User: The target is a thioredoxin family protein from Pseudomonadota: MPLKQFLSTPLLVLFLWSYAGVANAAELLVVEQPNCPYCDRFHAEIAPAYPNTVEGRRAPLRIVQLGDPIENIKPATVTPTFILVDNNQEVDRLVGYPGDDYFWFLIGEMLQKLPQ

The starting binder is a nanobody: DVQLVESGGGLVQAGGSLRVSCAASGRTLSTTIIGWFRQAPGKEREFVAAIRWSGGRTYYADSVKGRFTISRDSAKNTVYLQMNSLKPEDTAVYYCAAIPVARDGSTYYVVDDDYWGQGTQVTVSS

Computed backbone of the complex, before any changes:
């Protein structure tokens, strides 16, 4: 009985590790200062729930103090200012806090400018 | 650049309906968000409803959802707020506003008192 042993040619499975679908997380910068009543409202009305929202997972918050330099980002002059950043570049900004309901609408509009 | 004029306010009984209008003149609205806001005596101006001109996406404050409808007529450059099931708590001066895209691309919300027009008075009697 001749046993034909086929030399198993290693099947060169080209693992095309495409980097497709992995994007850097965007960030929502919040430019603040002490003694800022509208900053206080944002932190009371929005910030506690924000991480648990679709918006918050898409663009996590990062707090920045007014006057601190941010690389590649035009300085804010009003607090609070919300700056949407993707790949270390500003996508859009919201100058001022417009209250709870309108904040969600405007951030939603800004987030639509991100790549899908 | 965009001039907005509110109209259509008046006196209405609770449970009634009223439509207010926001007529735009000047430059095109194609990239603009138009919002309705209201201010009752002694209160801060609050958001009511918004519409994105392109695509017509809408958003409503929780206090008016299911009762108010925002819409636009692109042929007339006009935004409407249809207010149904009105309550005394809806009594306010109603303002419309555009969110201009600043020349540097920034989105501005907080505007000074000189930005707001005269508004239109809505009074809901009990």
């Amino acid at each position: 009985m001749p046993l034909k042993q086929f030399l198993s040619t290693p099947l060169l499975v080209l693992f095309l590790w495409s980097y497709a679908g992995v994007a850097n997380a965007a960030e929502l910068l919040v430019v603040e200062q002490p003694n800022c009543p509208y900053c206080d409202r944002f932190h009371a009305e929005i910030a506690p729930a924000y991480p648990n929202t679709v918006e918050g997972r898409r663009a996590p918050l990062r707090i920045v103090q007014l006057g601190d330099p941010i690389e590649n980002i035009k300085p804010a002059t009003v607090t609070p200012t919300f700056i949407l950043v993707d790949n270390n570049q500003e996508v859009d900004r919201l100058v001022g806090y417009p209250g709870d309901d309108y904040f969600w609408f405007l951030i939603g509009e800004m987030l639509q400018k991100l790549p899908q | 650049d965009v001039q907005l004029v509110e109209s259509g306010g008046g006196l209405v009984q609770a449970g009634g309906s009223l439509r207010v209008s926001c007529a735009a003149s000047g430059r095109t609205l194609s990239t603009t968000i138009i919002g309705w806001f209201r201010q009752a005596p002694g209160k801060e101006r609050e958001f009511v409803a918004a519409i994105r001109w392109s695509g017509g996406r809408t958003y409503y404050a929780d206090s008016v959802k299911g009762r108010f409808t925002i819409s636009r007529d692109s042929a007339k450059n006009t935004v409407y707020l249809q207010m149904n099931s009105l309550k005394p708590e809806d009594t306010a001066v109603y303002y419309c506003a555009a969110i201009p895209v600043a020349r540097d691309g920034s989105t501005y919300y907080v505007v000074d008192d000189d930005y707001w027009g005269q508004g239109t008075q809505v009074t809901v009697s009990s």

Where is the site?

Model: It spans the target's strand E90 to V95, loop G96 to P98, and helical residues including Y38, D101, Y102, F105 and E109. Numbering is sequential along each chain, not by an antibody scheme. Every structure and outcome here is predicted, and none is measured.

User: The starting design has no reliable pose, so its contacts are unknown. Does R52F+Y108M, in CDR2 and CDR3, gain or lose affinity?

Model: It gains predicted affinity and becomes the working design. F52 rests on target F105 and E109. M108 forms backbone hydrogen bonds with target R93 and V95 and touches L94, L106 and M110. These largely nonpolar patches plausibly suit both substitutions.

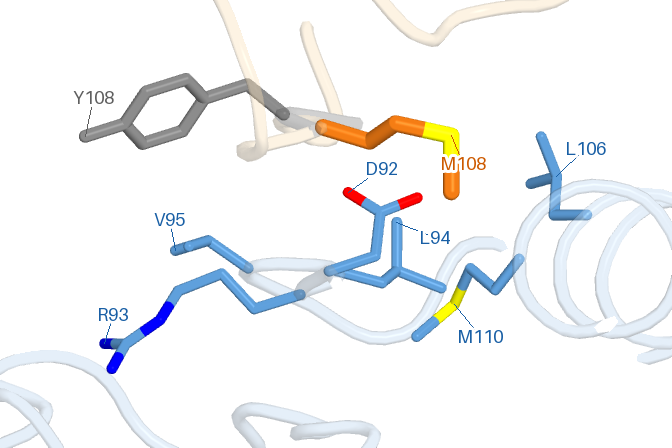
Y108M beside target R93, L94, V95 and L106, with the old side chain gray, the new orange and the target blue. These views use one predicted model apiece and draw its polar contacts as dashes; a bond that most other predictions lack is treated as absent in the text.

User: In CDR3, Y109 grazes target V95 and D114 hydrogen-bonds to target Y102. What would you expect from Y109F+D114I?

Model: Expect roughly unchanged binding, so neither is kept. F109 contacts target V95 and I114 target Y102, perhaps offsetting the lost hydrogen bond.

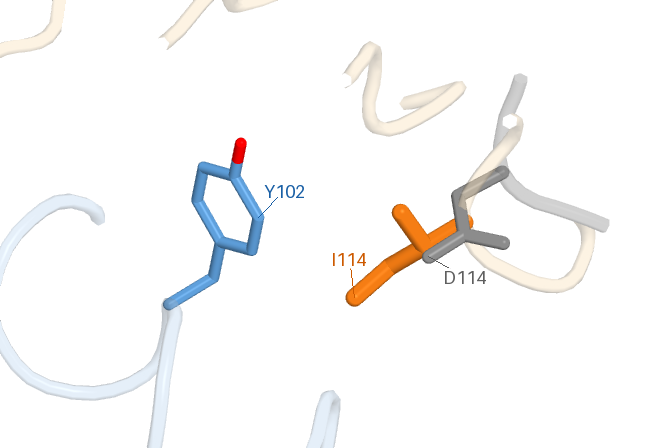
D114I beside target Y102.

User: Binder I99, in CDR3, touches target Y102 and F105, while M108 pairs with the strand. Would I99V+M108Q loosen the hold?

Model: Yes, the predicted hold loosens greatly, leaving no reliable pose. A smaller residue and a more polar one may weaken nonpolar packing.

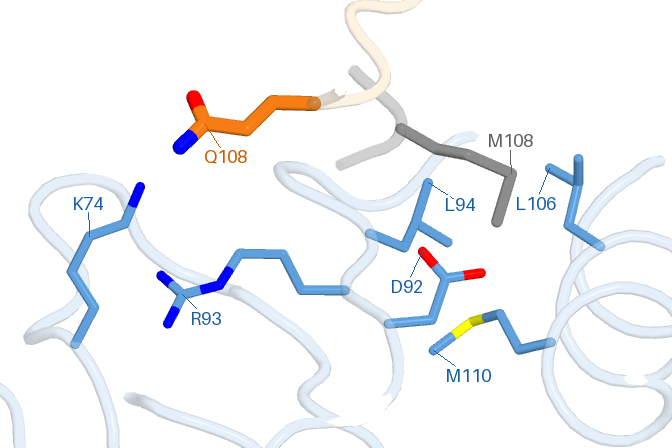
M108Q laid onto the earlier design's pose, near target L94, L106 and M110.

User: CDR3's S106 and V110 make backbone bonds with target R93 and V95, respectively. How would you classify S106K+V110Y?

Model: Predicted binding is sharply decreased, and the placement becomes uncertain. The larger side chains may disrupt strand pairing.

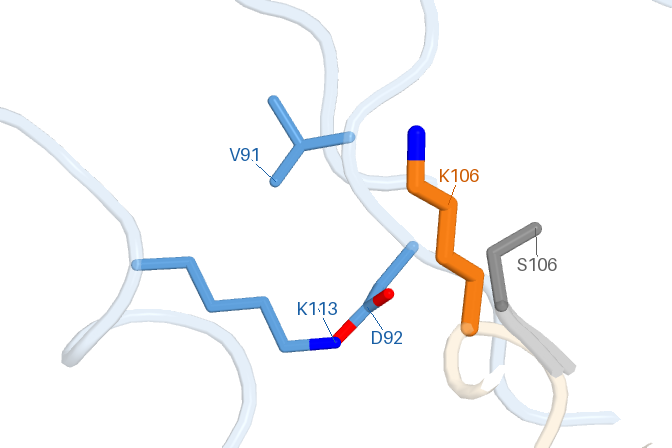
S106K near target V91, D92 and K113.

User: Binder F52 touches target F105 and E109, and D114 bonds to target Y102. Is F52P+D114Y harmful or helpful?

Model: Harmful, the prediction suggests. Y114 reaches target P98, but P52 leaves target F105, and binder R57 loses its salt bridge to target E109. Those losses probably outweigh the gain.

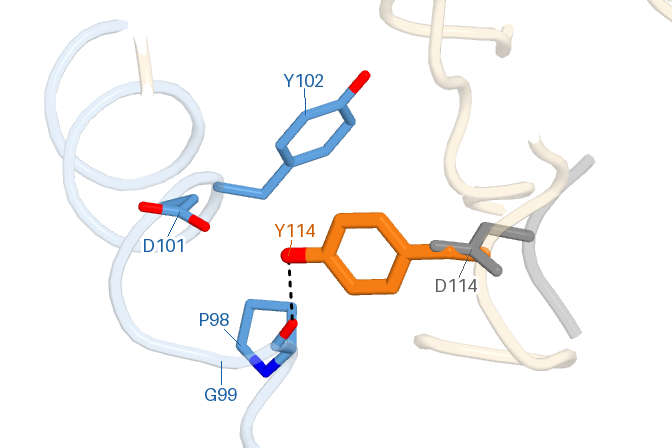
D114Y near target P98 and Y102.

User: CDR1's I33 brushes target F105 and L106, and CDR3's R103 forms a salt bridge with target D92. Does I33R+R103Y gain or lose affinity?

Model: It loses predicted affinity. R33 pairs with target E109, apparently displacing binder R57. Y103 finds no steady partner and binder S106 loses its backbone bond, so the new bridge seems a poor trade.

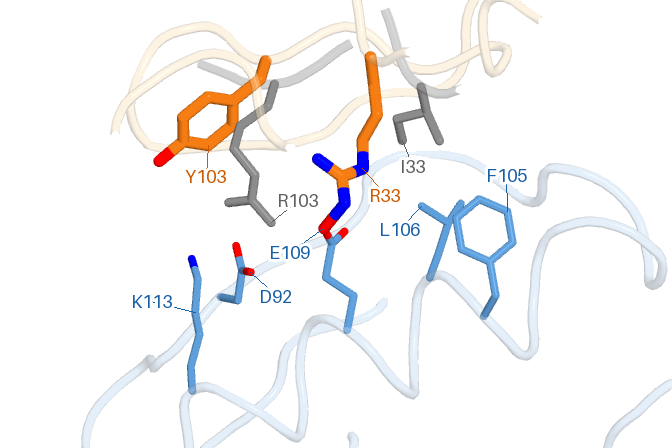
I33R+R103Y with target D92, F105 and E109.

User: Binder T107 lies against target R93, and M108 against target L94, L106 and M110. What would you expect from T107Y+M108D?

Model: Expect much weaker binding, with no dependable pose. Placing aspartate's charge among nonpolar residues is a likely cost, though tyrosine may contribute.

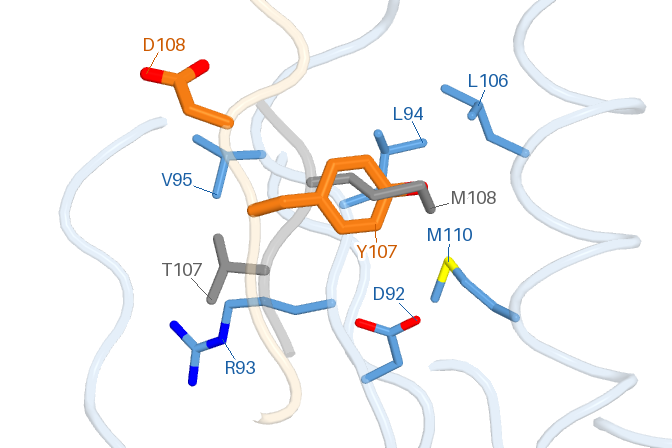
T107Y+M108D near target R93, L94 and L106.

User: Binder I99 contacts target Y102 and F105, while Y109 hardly reaches target V95. Would I99G+Y109W loosen the hold?

Model: Yes, the modelled hold loosens greatly, and no clear pose emerges. Glycine may leave a cavity, and tryptophan may not fit.

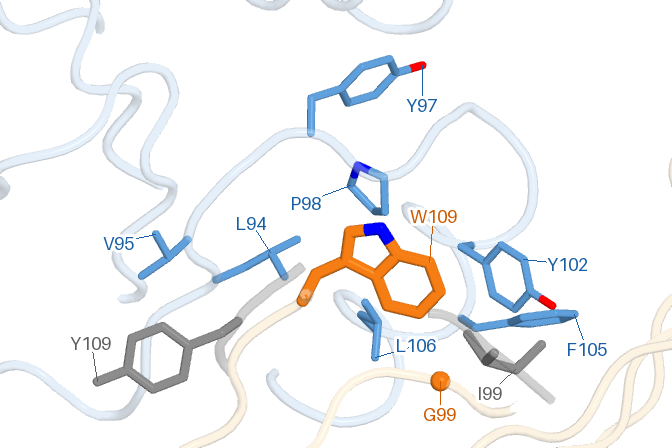
I99G+Y109W near target V95, Y102 and F105.

User: Binder I99 and D114 both touch target Y102. How would you classify I99L+D114P?

Model: Predicted binding is greatly increased, and this becomes the working design. L99 and P114 both sit against target P98 and Y102, and binder I33 gains a backbone hydrogen bond to Y102, although some packing on target L106 disappears. Together the substitutions seem to enclose the tyrosine better.

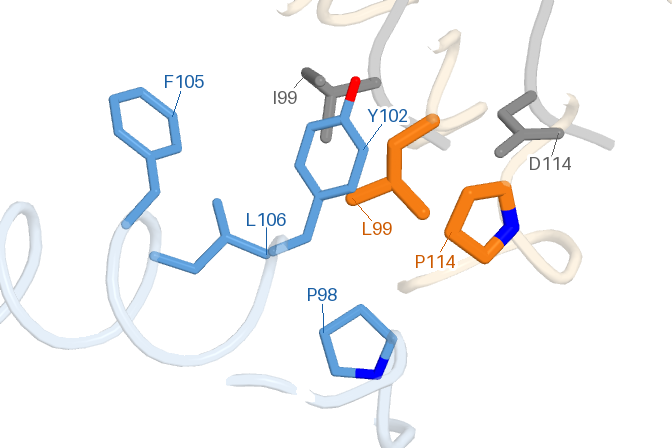
I99L+D114P around target P98 and Y102.

User: Binder F52 now rests on target F105, and M108 on target L94. Is the reversal F52R+M108Y harmful or helpful?

Model: Very harmful, by prediction. R52 forms a salt bridge with target E109 and Y108 bonds to target K113, but binder D113 and P114 lose packing on target Y38 and P98. The polar gains apparently cannot replace a close fit.

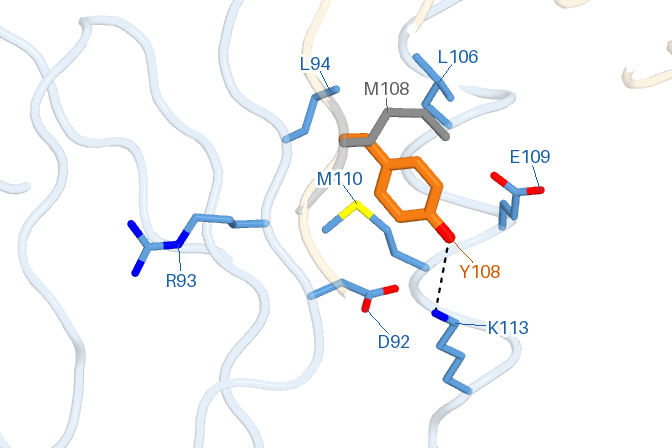
M108Y near target D92, L94 and K113.

User: CDR1's G35 bonds through its backbone to target Y102, as S106 does to target R93. Does G35H+S106A gain or lose affinity?

Model: It loses much of its predicted affinity. A106 keeps the backbone bond. H35 contacts target Y102 and F105, but binder F37 loses Y102, suggesting that histidine crowds that pocket.

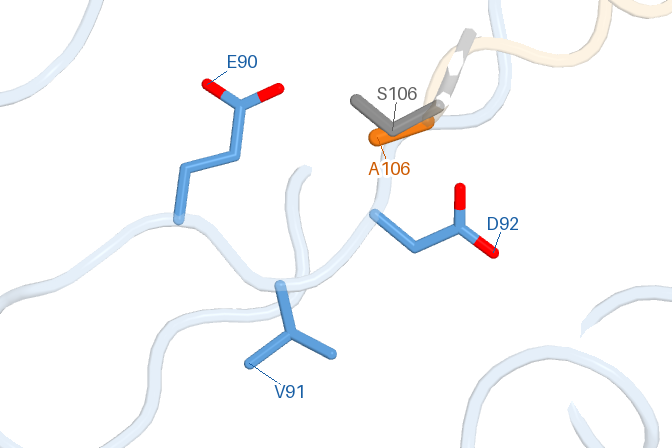
S106A near target E90, V91 and D92.

User: Binder T107 touches target R93, and M108 pairs with the strand. What would you expect from T107V+M108G?

Model: Expect far weaker binding. Both new residues only skim the strand, and the backbone bonds at binder position 108 vanish. Glycine's flexibility and missing side chain may undo the pairing.

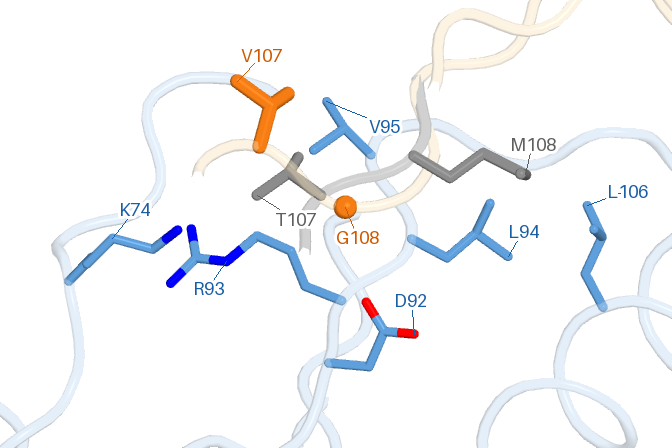
T107V+M108G along target R93, L94 and V95.

User: CDR2's Y59 touches target F105 and bonds to E109, while S106 pairs with target R93. Would Y59A+S106N loosen the hold?

Model: No, the predicted hold tightens, making this the working design. A59 still touches target F105, and binder M108 regains target L106. N106 keeps its backbone bond and adds a hydrogen bond to target E90, which may help, though neither substitution is tried alone.

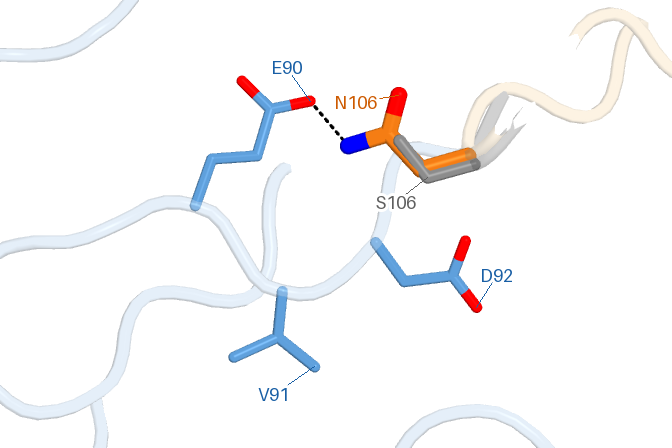
S106N near target E90, V91 and D92.

User: Binder T107 contacts target R93, and P114 contacts target P98 and Y102. How would you classify T107D+P114W?

Model: Computed binding is greatly decreased. D107 forms salt bridges with target K74 and R93 but approaches the like-charged E90. W114 bonds to target Y102, while binder I33 and G35 lose their bonds to it, possibly through crowding.

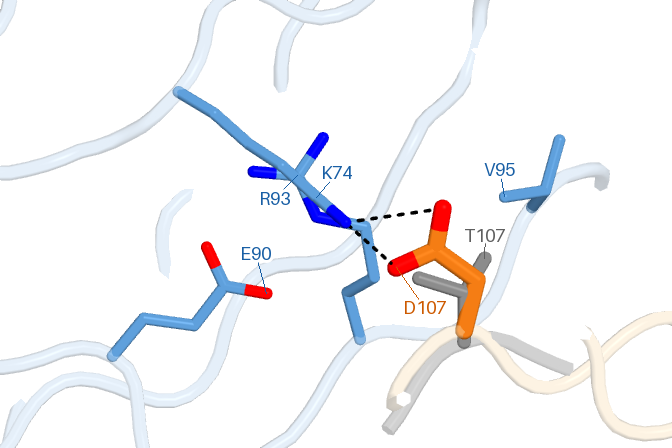
T107D among target K74, E90 and R93.

User: Binder F52 rests on target F105, and CDR3's D113 touches and bonds to target Y38. Is F52L+D113N harmful or helpful?

Model: Strongly harmful, in the prediction. L52 only grazes target F105, and N113 keeps the hydrogen bond but not the packing. Looser contact with both rings may explain it.

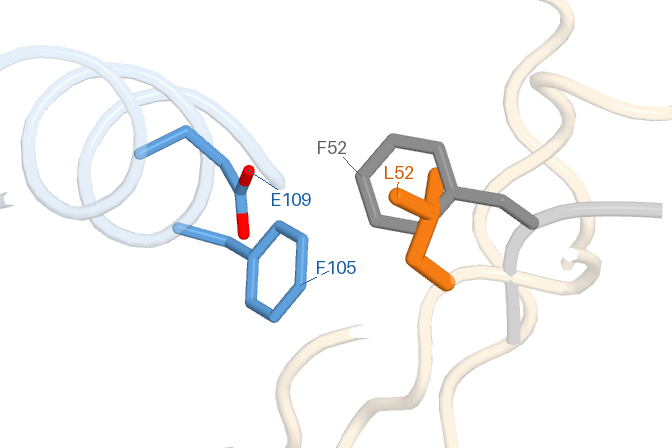
F52L near target F105 and E109.

User: Binder N106 bonds to target E90, and P114 lies on target P98 and Y102. Does N106G+P114M gain or lose affinity?

Model: Predicted affinity falls steeply. G106 loses target E90, M114 trades target P98 for D101, and binder I33 loses its bond to target Y102. Both substitutions may also make CDR3 too flexible.

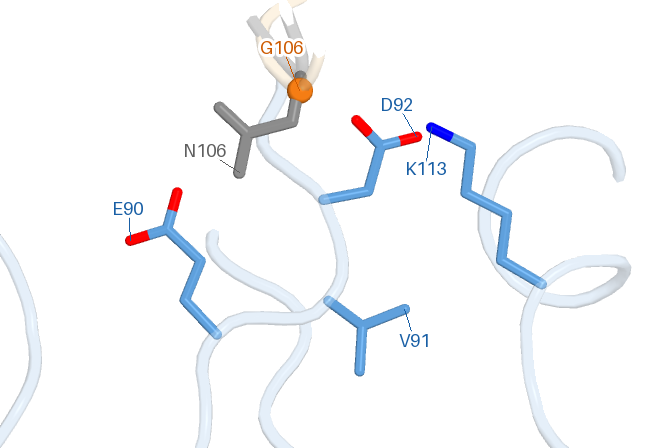
N106G near target E90 and D92.

User: Binder A59 touches target F105, and L99 touches target P98 and Y102. What would you expect from A59G+L99F?

Model: Expect much weaker binding. G59 scarcely reaches target F105. F99 keeps leucine's partners, but binder I33, D113 and P114 each lose an interaction, perhaps because the ring shifts its neighbours.

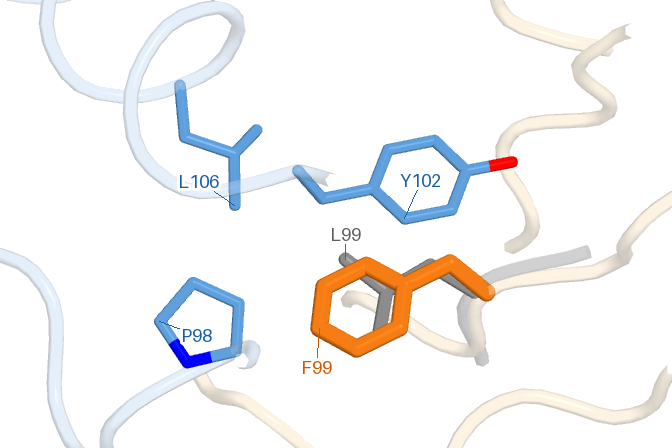
L99F near target P98, Y102 and L106.

User: Binder Y109 rests on target V95, while V110 bonds to its backbone and touches target L94, G96 and P98. Would Y109V+V110Y loosen the hold?

Model: Yes, the predicted hold loosens greatly. V109 still touches target V95. Y110 lies along target G96 to P98 without the backbone bond, suggesting it is too bulky for strand pairing.

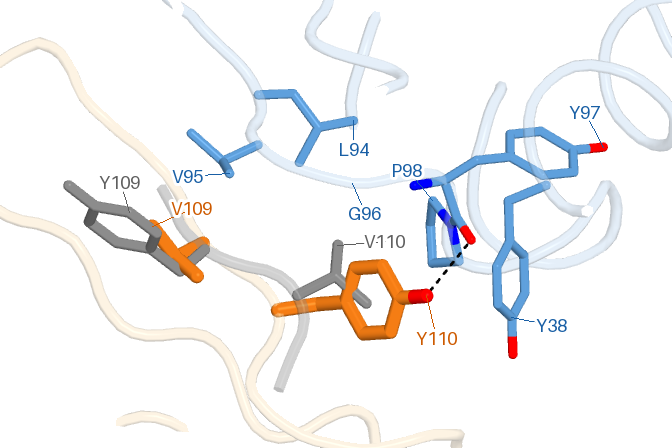
Y109V+V110Y near target V95, G96, Y97 and P98.

User: Which design is best overall?

Model: The one carrying R52F+Y59A+I99L+S106N+Y108M+D114P, predicted to bind far better than the start, with a confidently modelled interface: DVQLVESGGGLVQAGGSLRVSCAASGRTLSTTIIGWFRQAPGKEREFVAAIFWSGGRTAYADSVKGRFTISRDSAKNTVYLQMNSLKPEDTAVYYCAALPVARDGNTMYVVDDPYWGQGTQVTVSS

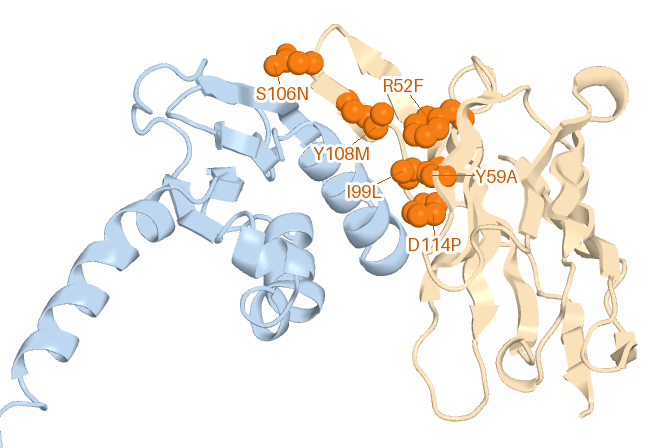
The final complex, with the target pale blue, the binder pale orange and side chains that differ from the start as orange spheres.

User: What does this target want from a binder?

Model: The predictions favor a CDR3 whose positions 106, 108 and 110 pair with the backbone of target R93 and V95. Asparagine suits 106, flexible nonpolar methionine 108, and compact valine 110.

They also favor enclosing target Y102 with binder I33, G35, F37, L99 and P114, and covering target F105 with binder F47, F52 and A59. Binder R45, R57 and R103 supply salt bridges to target D101, E109 and D92, respectively.

Designs fare worse with extra bulk at binder 35 or 110, glycine or a polar residue at 108, or replacement of F52, L99 or P114, even when new salt bridges appear. Every step changes two residues, so these individual preferences remain inferences.